Researcher: A tyrosine stands out in a loop of this target, a DUF551 domain-containing protein from Enterobacterales, between an isoleucine and a glycine. The binder is an antibody Fv.

The target sequence is: MANDNNGWIRCDEQLPLANRRVLVTTIYGHVVEAIRLKGNSFNRYGKEVAATHWQDLPEPAKKGIGNGK

The starting design is: VH: QVQLQESGPGLVKPSETLSLTCAVSGYSISGLSVWGWIRQPPGKGLEWIGSIFSDGNTYYNPSLKSRVTISVDTSKNQFSLKLSSVTAADTAVYYCAGGKFGKIYFDNWGQGTLVTVSS VL: QSVLTQPPSVSAAPGQKVTISCSGSSSDIEILKISWYQQLPGTAPKKLIYDNNKRASGIPDRFSGSKSGTSATLGITGLQTGDEADYYCGTALFSGVFVFGGGTKLEIK

Co-folded model of the target and the binder:
């Protein structure tokens, strides 16, 4: 398991569950939000994303009132 | 420094396969790198054909994807383009180009080679 | 539909300033980084600007790039007859596909 890569997980080792919204790193090094679709693909606003790594979205910032539980 | 040079037939018959090779010097093609093909029909703009990355993945222009294969021969420090089922519309100057892995631009370009599809 | 749209041509006199636009059709362009290439007559393109506004090695500071929203701009000041060329913007999409704008011919009168 690759830790210390700022939480990035290689897509060729493990994929997030289908329909999960995640951050991805693209083949060109962009960092964007995408949704993992059924199969091995990622999608952002209806367009394919060529992802090499993913990680979970961070928890929202706290604004003095709880950010939900 | 990194230098790229295209080679291949300058004349290809319609319906046949266009085949070009790019020789790379001054850098190992097996390093962290991206290698691509770009073409330019006479008097027209640049069209990216496709790229091959050091991880072996290929990405192609969707308009050409069904006819394009890009491959690497690490023993010769070369990469190649095959474009099948050519027509007169494929007449163009073909450039090979390269850049570092994870970069979104092409640093080094070959001089280009004209390929004419003659019917 | 073109992802990056450029005017077909611009013209200006020696010593003047010109700008060349590159308009993106998608909000993704706000995040993507634009590069610019200069193609002198009869030659291969060369990198001019990368990462929206950084000059390639050896490019004089009279060439500049910027991006605002979905539109990128190449600026050239102190125009010289040797600047007569075609100029292309380009970017890599999230899909792994690379695209060029249609190109802009700069004529120096």
């Amino acid at each position: 398991m690759a830790n210390d890569n700022n939480g990035w997980i290689r897509c060729d080792e493990q994929l997030p569950l289908a329909n999960r919204r995640v951050l991805v790193t693209t083949i060109y090094g962009h960092v964007v939000e995408a949704i993992r679709l059924k199969g091995n693909s990622f999608n952002r606003y209806g367009k394919e994303v060529a992802a090499t790594h993913w990680q979970d979205l961070p928890e929202p910032a706290k604004k003095g009132i709880g950010n939900g539980k | 420094q990194v230098q790229l040079q295209e080679s291949g037939p300058g004349l290809v018959k319609p319906s046949e396969t266009l085949s070009l090779t790019c020789a790379v010097s001054g850098y190992s093609i097996s390093g962290l790198s991206v290698w691509g093909w770009i073409r330019q029909p006479p008097g027209k703009g640049l069209e990216w054909i496709g790229s091959i990355f050091s991880d072996g993945n290929t990405y192609y222009n969707p308009s050409l994807k069904s006819r394009v294969t890009i491959s690497v021969d690490t023993s010769k420090n070369q990469f190649s383009l095959k474009l099948s089922s050519v027509t007169a519309a494929d007449t163009a100057v073909y450039y090979c180009a390269g850049g570092k892995f994870g970069k979104i631009y092409f640093d080094n370009w070959g001089q280009g080679t004209l390929v004419t599809v003659s019917s | 539909q073109s992802v990056l749209t450029q005017p077909p041509s611009v013209s200006a006199a020696p010593g003047q300033k010109v700008t060349i636009s590159c308009s993106g059709s998608s909000s993704d362009i706000e995040i993507l980084k634009i590069s610019w290439y200069q193609q002198l007559p009869g030659t291969a393109p060369k990198k001019l600007i990368y990462d929206n506004n950084k000059r390639a090695s050896g490019i004089p500071d009279r060439f500049s790039g910027s991006k605002s929203g979905t539109s990128a701009t190449l600026g050239i000041t102190g125009l010289q007859t040797g600047d007569e060329a075609d100029y292309y913007c380009g970017t890599a999409l999230f899909s792994g596909v690379f695209v060029f704008g249609g190109g802009t011919k700069l004529e120096i009168k």

How do they meet?

Modeller: These structures and outcomes come from a prediction model, so real binding may differ. Numbering is sequential along each chain, with H: marking heavy residues, L: light residues and no prefix the target's. That tyrosine, Y28, lies against H:F53, H:I104 and L:A92. Beside it, I27 meets H:F53, H:Y59 and H:F101, while the target histidine H30 touches L:L32 and L:F94.

Researcher: In CDR-L3, L:G96 makes a backbone hydrogen bond to Y28. What does G to W at position L:96 do?

Modeller: The variant is predicted to bind far worse, and the start remains the working design. No reliable pose emerges. A bulky indole probably cannot fit where the backbone comes so close to the target.

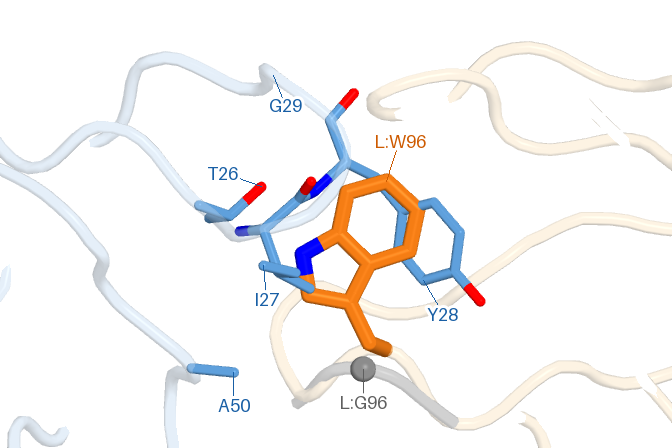
G to W at L:96 is overlaid on the earlier pose near T26, I27, Y28, G29 and A50, with old side chains gray, new ones orange and target residues blue. Throughout, dashed lines are the polar contacts of just the one model drawn; a bond that most other predictions lack is treated as absent in the text.

Researcher: What about S to T at position L:26 with L to I at position L:93? The serine grazes K47, and the leucine brushes Y28 and H30.

Modeller: That pair comes out behind in the prediction and is dropped. Its placement is uncertain, and such faint contacts do not explain the loss. Both mutations add branching next to the backbone, which might disturb the loops.

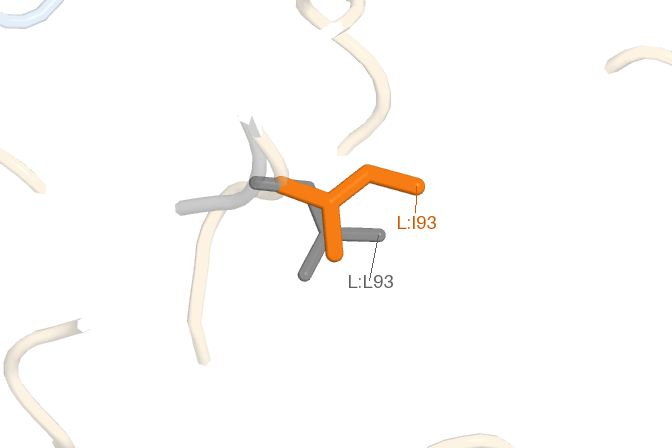
L to I at L:93 is shown, with no target residue near enough to draw.

Researcher: Take Y to L at position H:59 and F to S at position L:94. The tyrosine rests on I27 and A50. The phenylalanine covers H30, V32 and R44, and its backbone bonds to that of A50.

Modeller: This is computed to be strongly unfavorable, so both rings stay. The model finds no dependable arrangement. Losing so much packing surface is a plausible cause, though I cannot divide the blame.

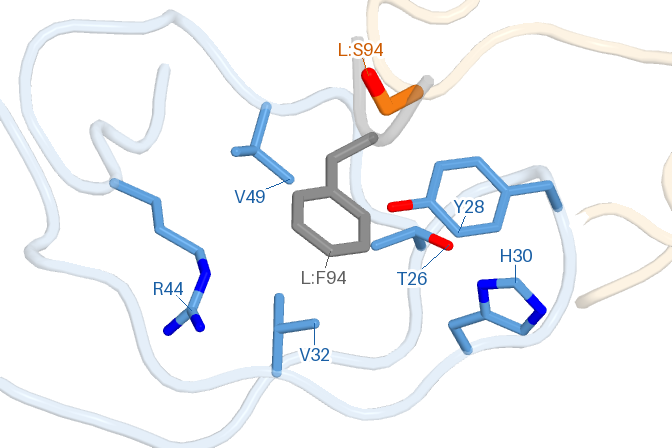
F to S at L:94 appears with T26, Y28, H30, V32, R44 and V49.

Researcher: Suppose we pair Y to W at position H:59, over I27 and A50, with G to D at position L:96, the backbone link to Y28.

Modeller: The variant is predicted to bind worse, leaving the working design unchanged. Its pose is unresolved. The larger ring may fit poorly, or the aspartate may bring bulk and charge into a tight space.

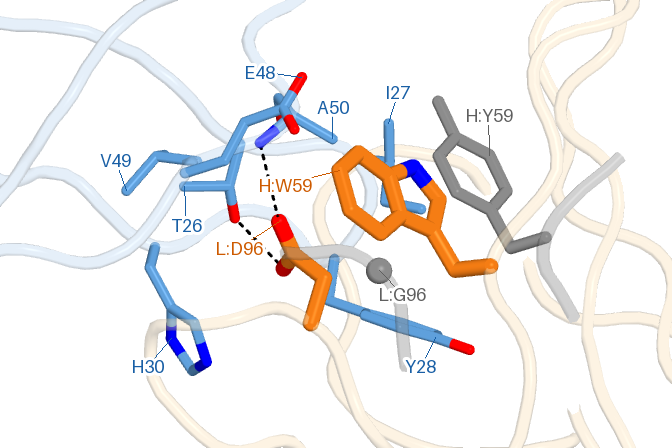
Y to W at H:59 and G to D at L:96 appear with T26, I27, Y28, H30, E48, V49 and A50.

Researcher: In CDR-H3, H:I104 leans on Y28. How does I to M at position H:104 fare with F to P at position L:94, replacing the ring over H30, V32 and R44?

Modeller: It comes out ahead in the prediction and becomes the working design. H:M104 reaches H30 as well as Y28. L:P94 keeps H30 and the backbone bond to A50 but gives up V32 and R44, and L:L32 eases off H30. Methionine's reach may help, as may proline's stiffening of the loop, but neither is tested alone.

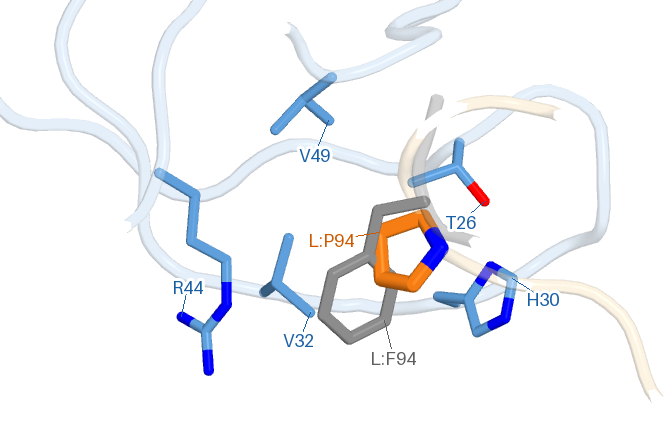
F to P at L:94 is shown with T26, H30, V32, R44 and V49.

Researcher: L:A92 now sits against Y28, with a backbone bond to H30, and L:G96 still bonds to Y28. What about A to V at position L:92 and G to E at position L:96?

Modeller: The prediction puts this far behind, and neither is kept. There is no trustworthy pose. Both mutations enlarge small residues close to Y28, so crowding seems likely.

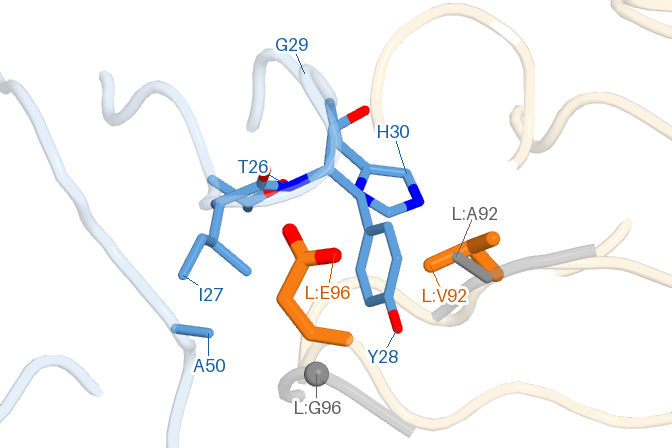
A to V at L:92 and G to E at L:96 are overlaid on the earlier pose near T26, I27, Y28, G29, H30 and A50.

Researcher: Consider Y to F at position H:59, against I27 and A50, with G to I at position H:102, which bonds backbone to backbone with I27.

Modeller: The variant is predicted to bind much worse and is set aside. The model cannot settle on a placement. The missing hydroxyl could matter, or isoleucine's branch could hinder the backbone's approach to I27.

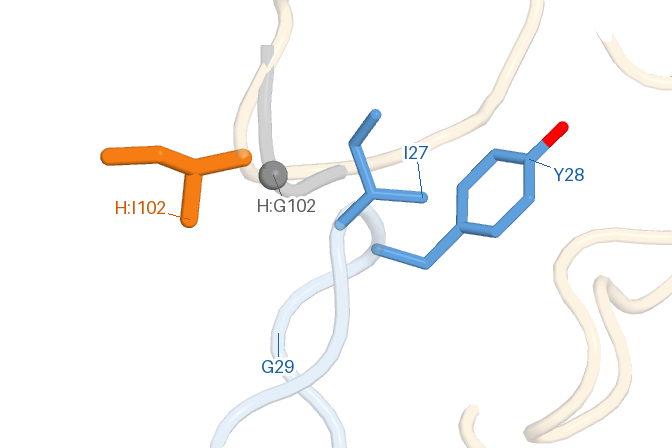
G to I at H:102 is overlaid on the earlier pose beside I27, Y28 and G29.

Researcher: And V to I at position H:34 with G to M at position H:102? The valine, in CDR-H1, has no stable target contact, and the glycine has that bond to I27.

Modeller: These are computed to be favorable together, and both enter the working design. H:I34 reaches Y28, while H:M102 keeps the backbone bond and lies across T25 and G29. H:F101 gains T52, though H:F53 loses Y28. The added nonpolar packing probably helps. Position H:102 can evidently hold a side chain, perhaps more easily one unbranched near the backbone.

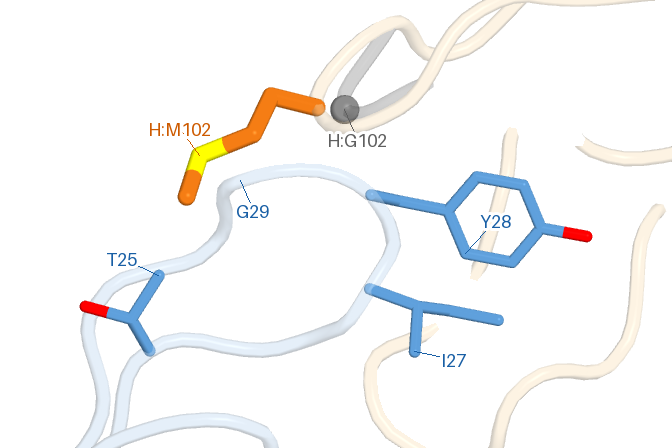
G to M at H:102 appears with T25, I27, Y28 and G29.

Researcher: In CDR-L1, L:I31 now rests on H30 and L:L32 just skims it. What follows from I to A at position L:31 and L to V at position L:32?

Modeller: The variant falls behind in the prediction, so the longer residues stay. L:A31 only brushes H30 and V32, and L:V32 only brushes H30. H:F53 regains Y28, but that apparently does not make up for thinner cover over the histidine.

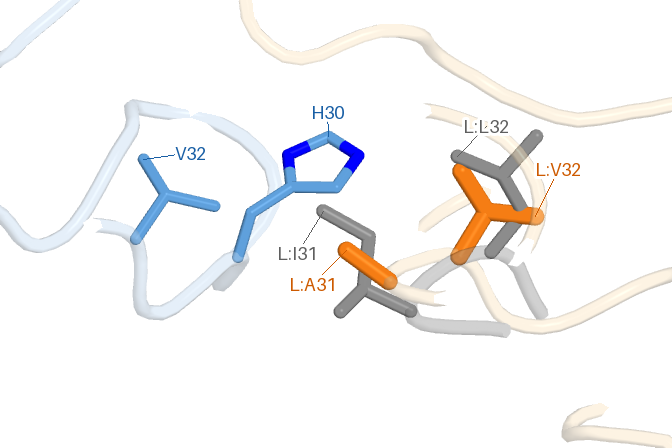
I to A at L:31 and L to V at L:32 are shown with H30 and V32.

Researcher: What does A to D at position L:92 do alone, where alanine touches Y28 and its backbone bonds to H30?

Modeller: It is computed to be highly unfavorable and is rejected. No convincing pose remains. Aspartate is larger and costly to strip of water, which probably suits this close packing against Y28 poorly.

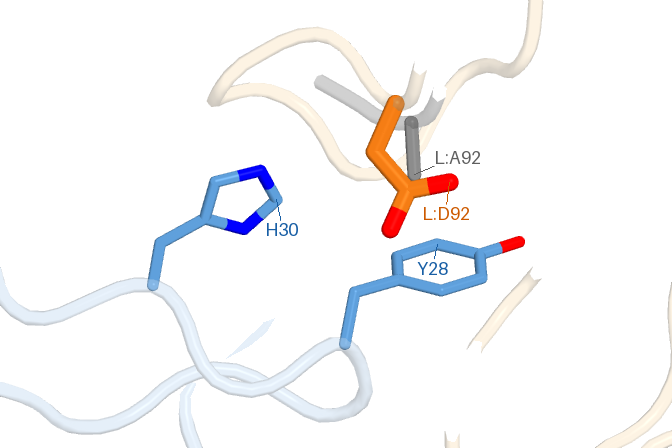
A to D at L:92 is overlaid on the earlier pose next to Y28 and H30.

Researcher: And Y to T at position H:59 by itself, replacing the ring on I27 and A50?

Modeller: Predicted binding is far worse, so tyrosine stays. The complex has no well-defined arrangement. This isolates the position, and threonine is probably too short to span I27 and A50. The earlier L, W and F substitutions also fit a preference for tyrosine, although each came with another mutation.

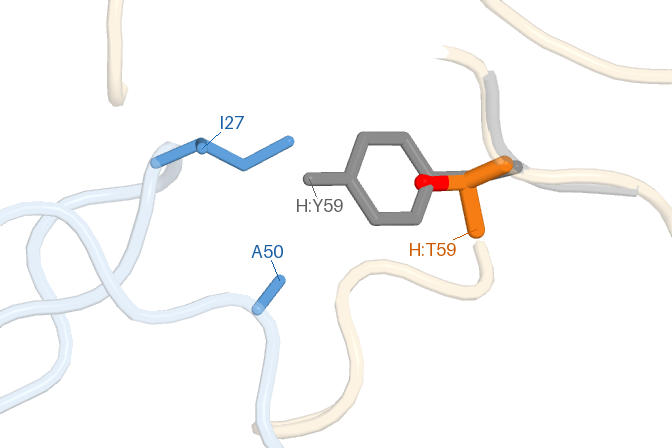
Y to T at H:59 is overlaid on the earlier pose beside I27 and A50.

Researcher: H:G99, in CDR-H3, makes no lasting contact with the target. What about G to I at position H:99?

Modeller: This variant is predicted to bind better and takes over as the working design. H:I99 presses against Y28. With only one mutation the credit is clear, and the likely reason is that a nonpolar side chain fills empty space beside the ring.

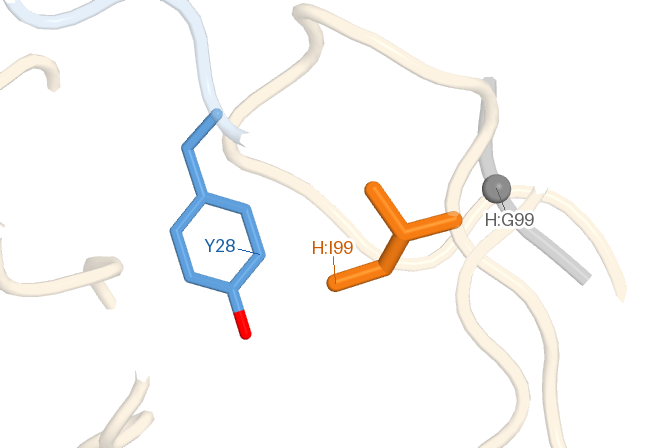
G to I at H:99 is shown with Y28.

Researcher: Take G to S at position H:31 with V to D at position L:97. The glycine has no consistent target contact, and the valine only grazes Y28.

Modeller: The pair comes out ahead in the prediction, and both carry forward. H:S31 still makes no regular contact and L:D97 still grazes Y28, so the contacts do not explain the gain.

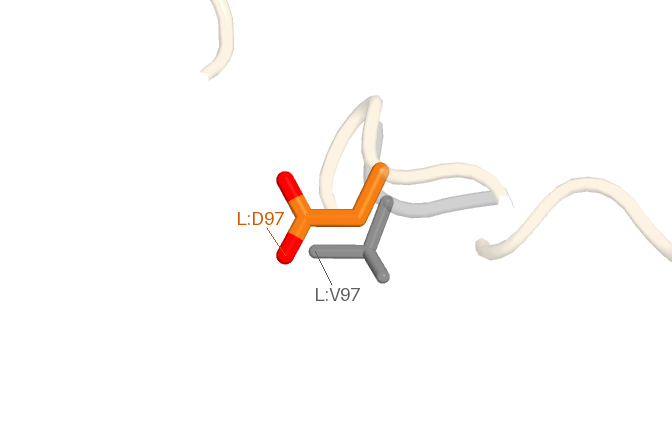
V to D at L:97 is shown, with no target residue within drawing range.

Researcher: How about G to P at position L:96 and D to E at position L:97? The glycine bonds to Y28 through its backbone, and the aspartate lightly touches it.

Modeller: That is computed to be unfavorable, and the working design stands. L:P96 keeps the bond and adds packing with A50, L:E97 skims K47, and L:S95 settles against K47. However, L:P94 loses its backbone bond to A50 and H:M104 loses a contact with G29. The loop may be reshaped at a cost the new contacts do not repay.

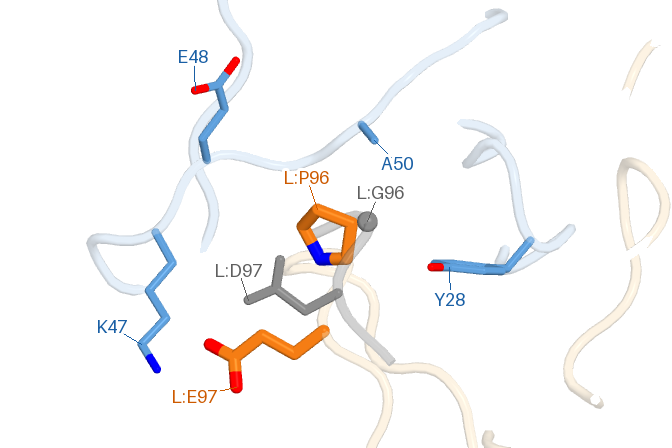
G to P at L:96 and D to E at L:97 appear with Y28, K47, E48 and A50.

Researcher: What of A to S at position L:92 with P to I at position L:94? The alanine touches Y28 and bonds to H30, while the proline touches H30 and bonds to A50.

Modeller: The variant is predicted to bind worse and is not adopted. Both positions keep their contacts, L:S92 adds a hydrogen bond to H30, and L:I94 reaches T26 and R44. L:D28 gains a salt bridge with K47, L:L32 meets H30, and L:D97 makes a backbone bond to Y28. But H:F101 loses I27 and T52, and H:M102 loses its backbone bond to I27. The light chain's gains seem to come at the expense of CDR-H3.

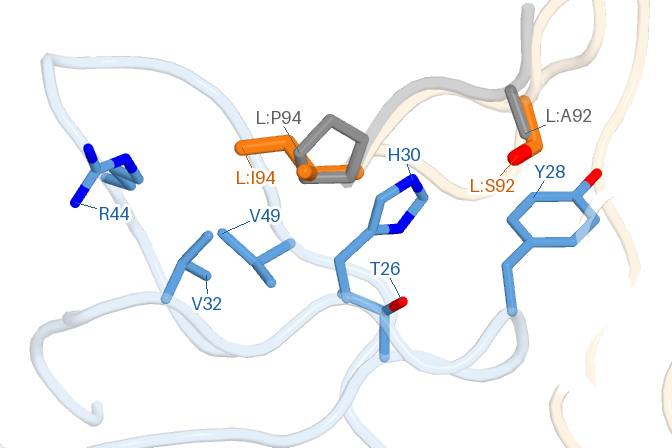
A to S at L:92 and P to I at L:94 appear with T26, Y28, H30, V32, R44 and V49.

Researcher: Which design is best overall?

Modeller: The one carrying H:S31, H:I34, H:I99, H:M102, H:M104, L:P94 and L:D97. It is predicted to bind far better than the start, with a confidently modelled interface.

Its sequence is: VH: QVQLQESGPGLVKPSETLSLTCAVSGYSISSLSIWGWIRQPPGKGLEWIGSIFSDGNTYYNPSLKSRVTISVDTSKNQFSLKLSSVTAADTAVYYCAGIKFMKMYFDNWGQGTLVTVSS VL: QSVLTQPPSVSAAPGQKVTISCSGSSSDIEILKISWYQQLPGTAPKKLIYDNNKRASGIPDRFSGSKSGTSATLGITGLQTGDEADYYCGTALPSGDFVFGGGTKLEIK

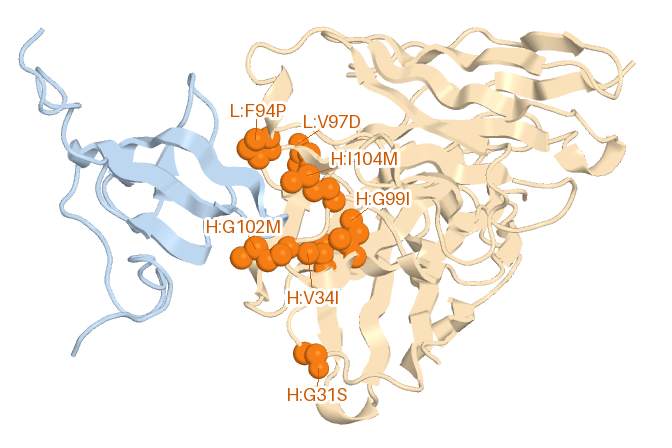
The whole final complex shows the target in pale blue, the binder in pale orange and side chains that differ from the start as orange spheres.

Researcher: So what does this target want from a binder?

Modeller: The predictions favor nonpolar side chains around the I27 to H30 stretch. H:I34, H:I99, H:M104 and L:A92 surround Y28, while H:F53, H:Y59 and H:F101 present aromatic rings to I27. Flexible H:M102 covers T25 and G29, and L:I31, L:P94 and H:M104 cover H30. Backbone bonds join H:102 to I27, L:96 to Y28, L:92 to H30 and L:94 to A50, and L:D28 forms a salt bridge with R44.

They also favor keeping tyrosine at H:59, alanine at L:92 and glycine at L:96. The things to avoid are bulk or charge at those small residues, thinner cover over H30, and extra contacts that cost the backbone bonds to I27 or A50.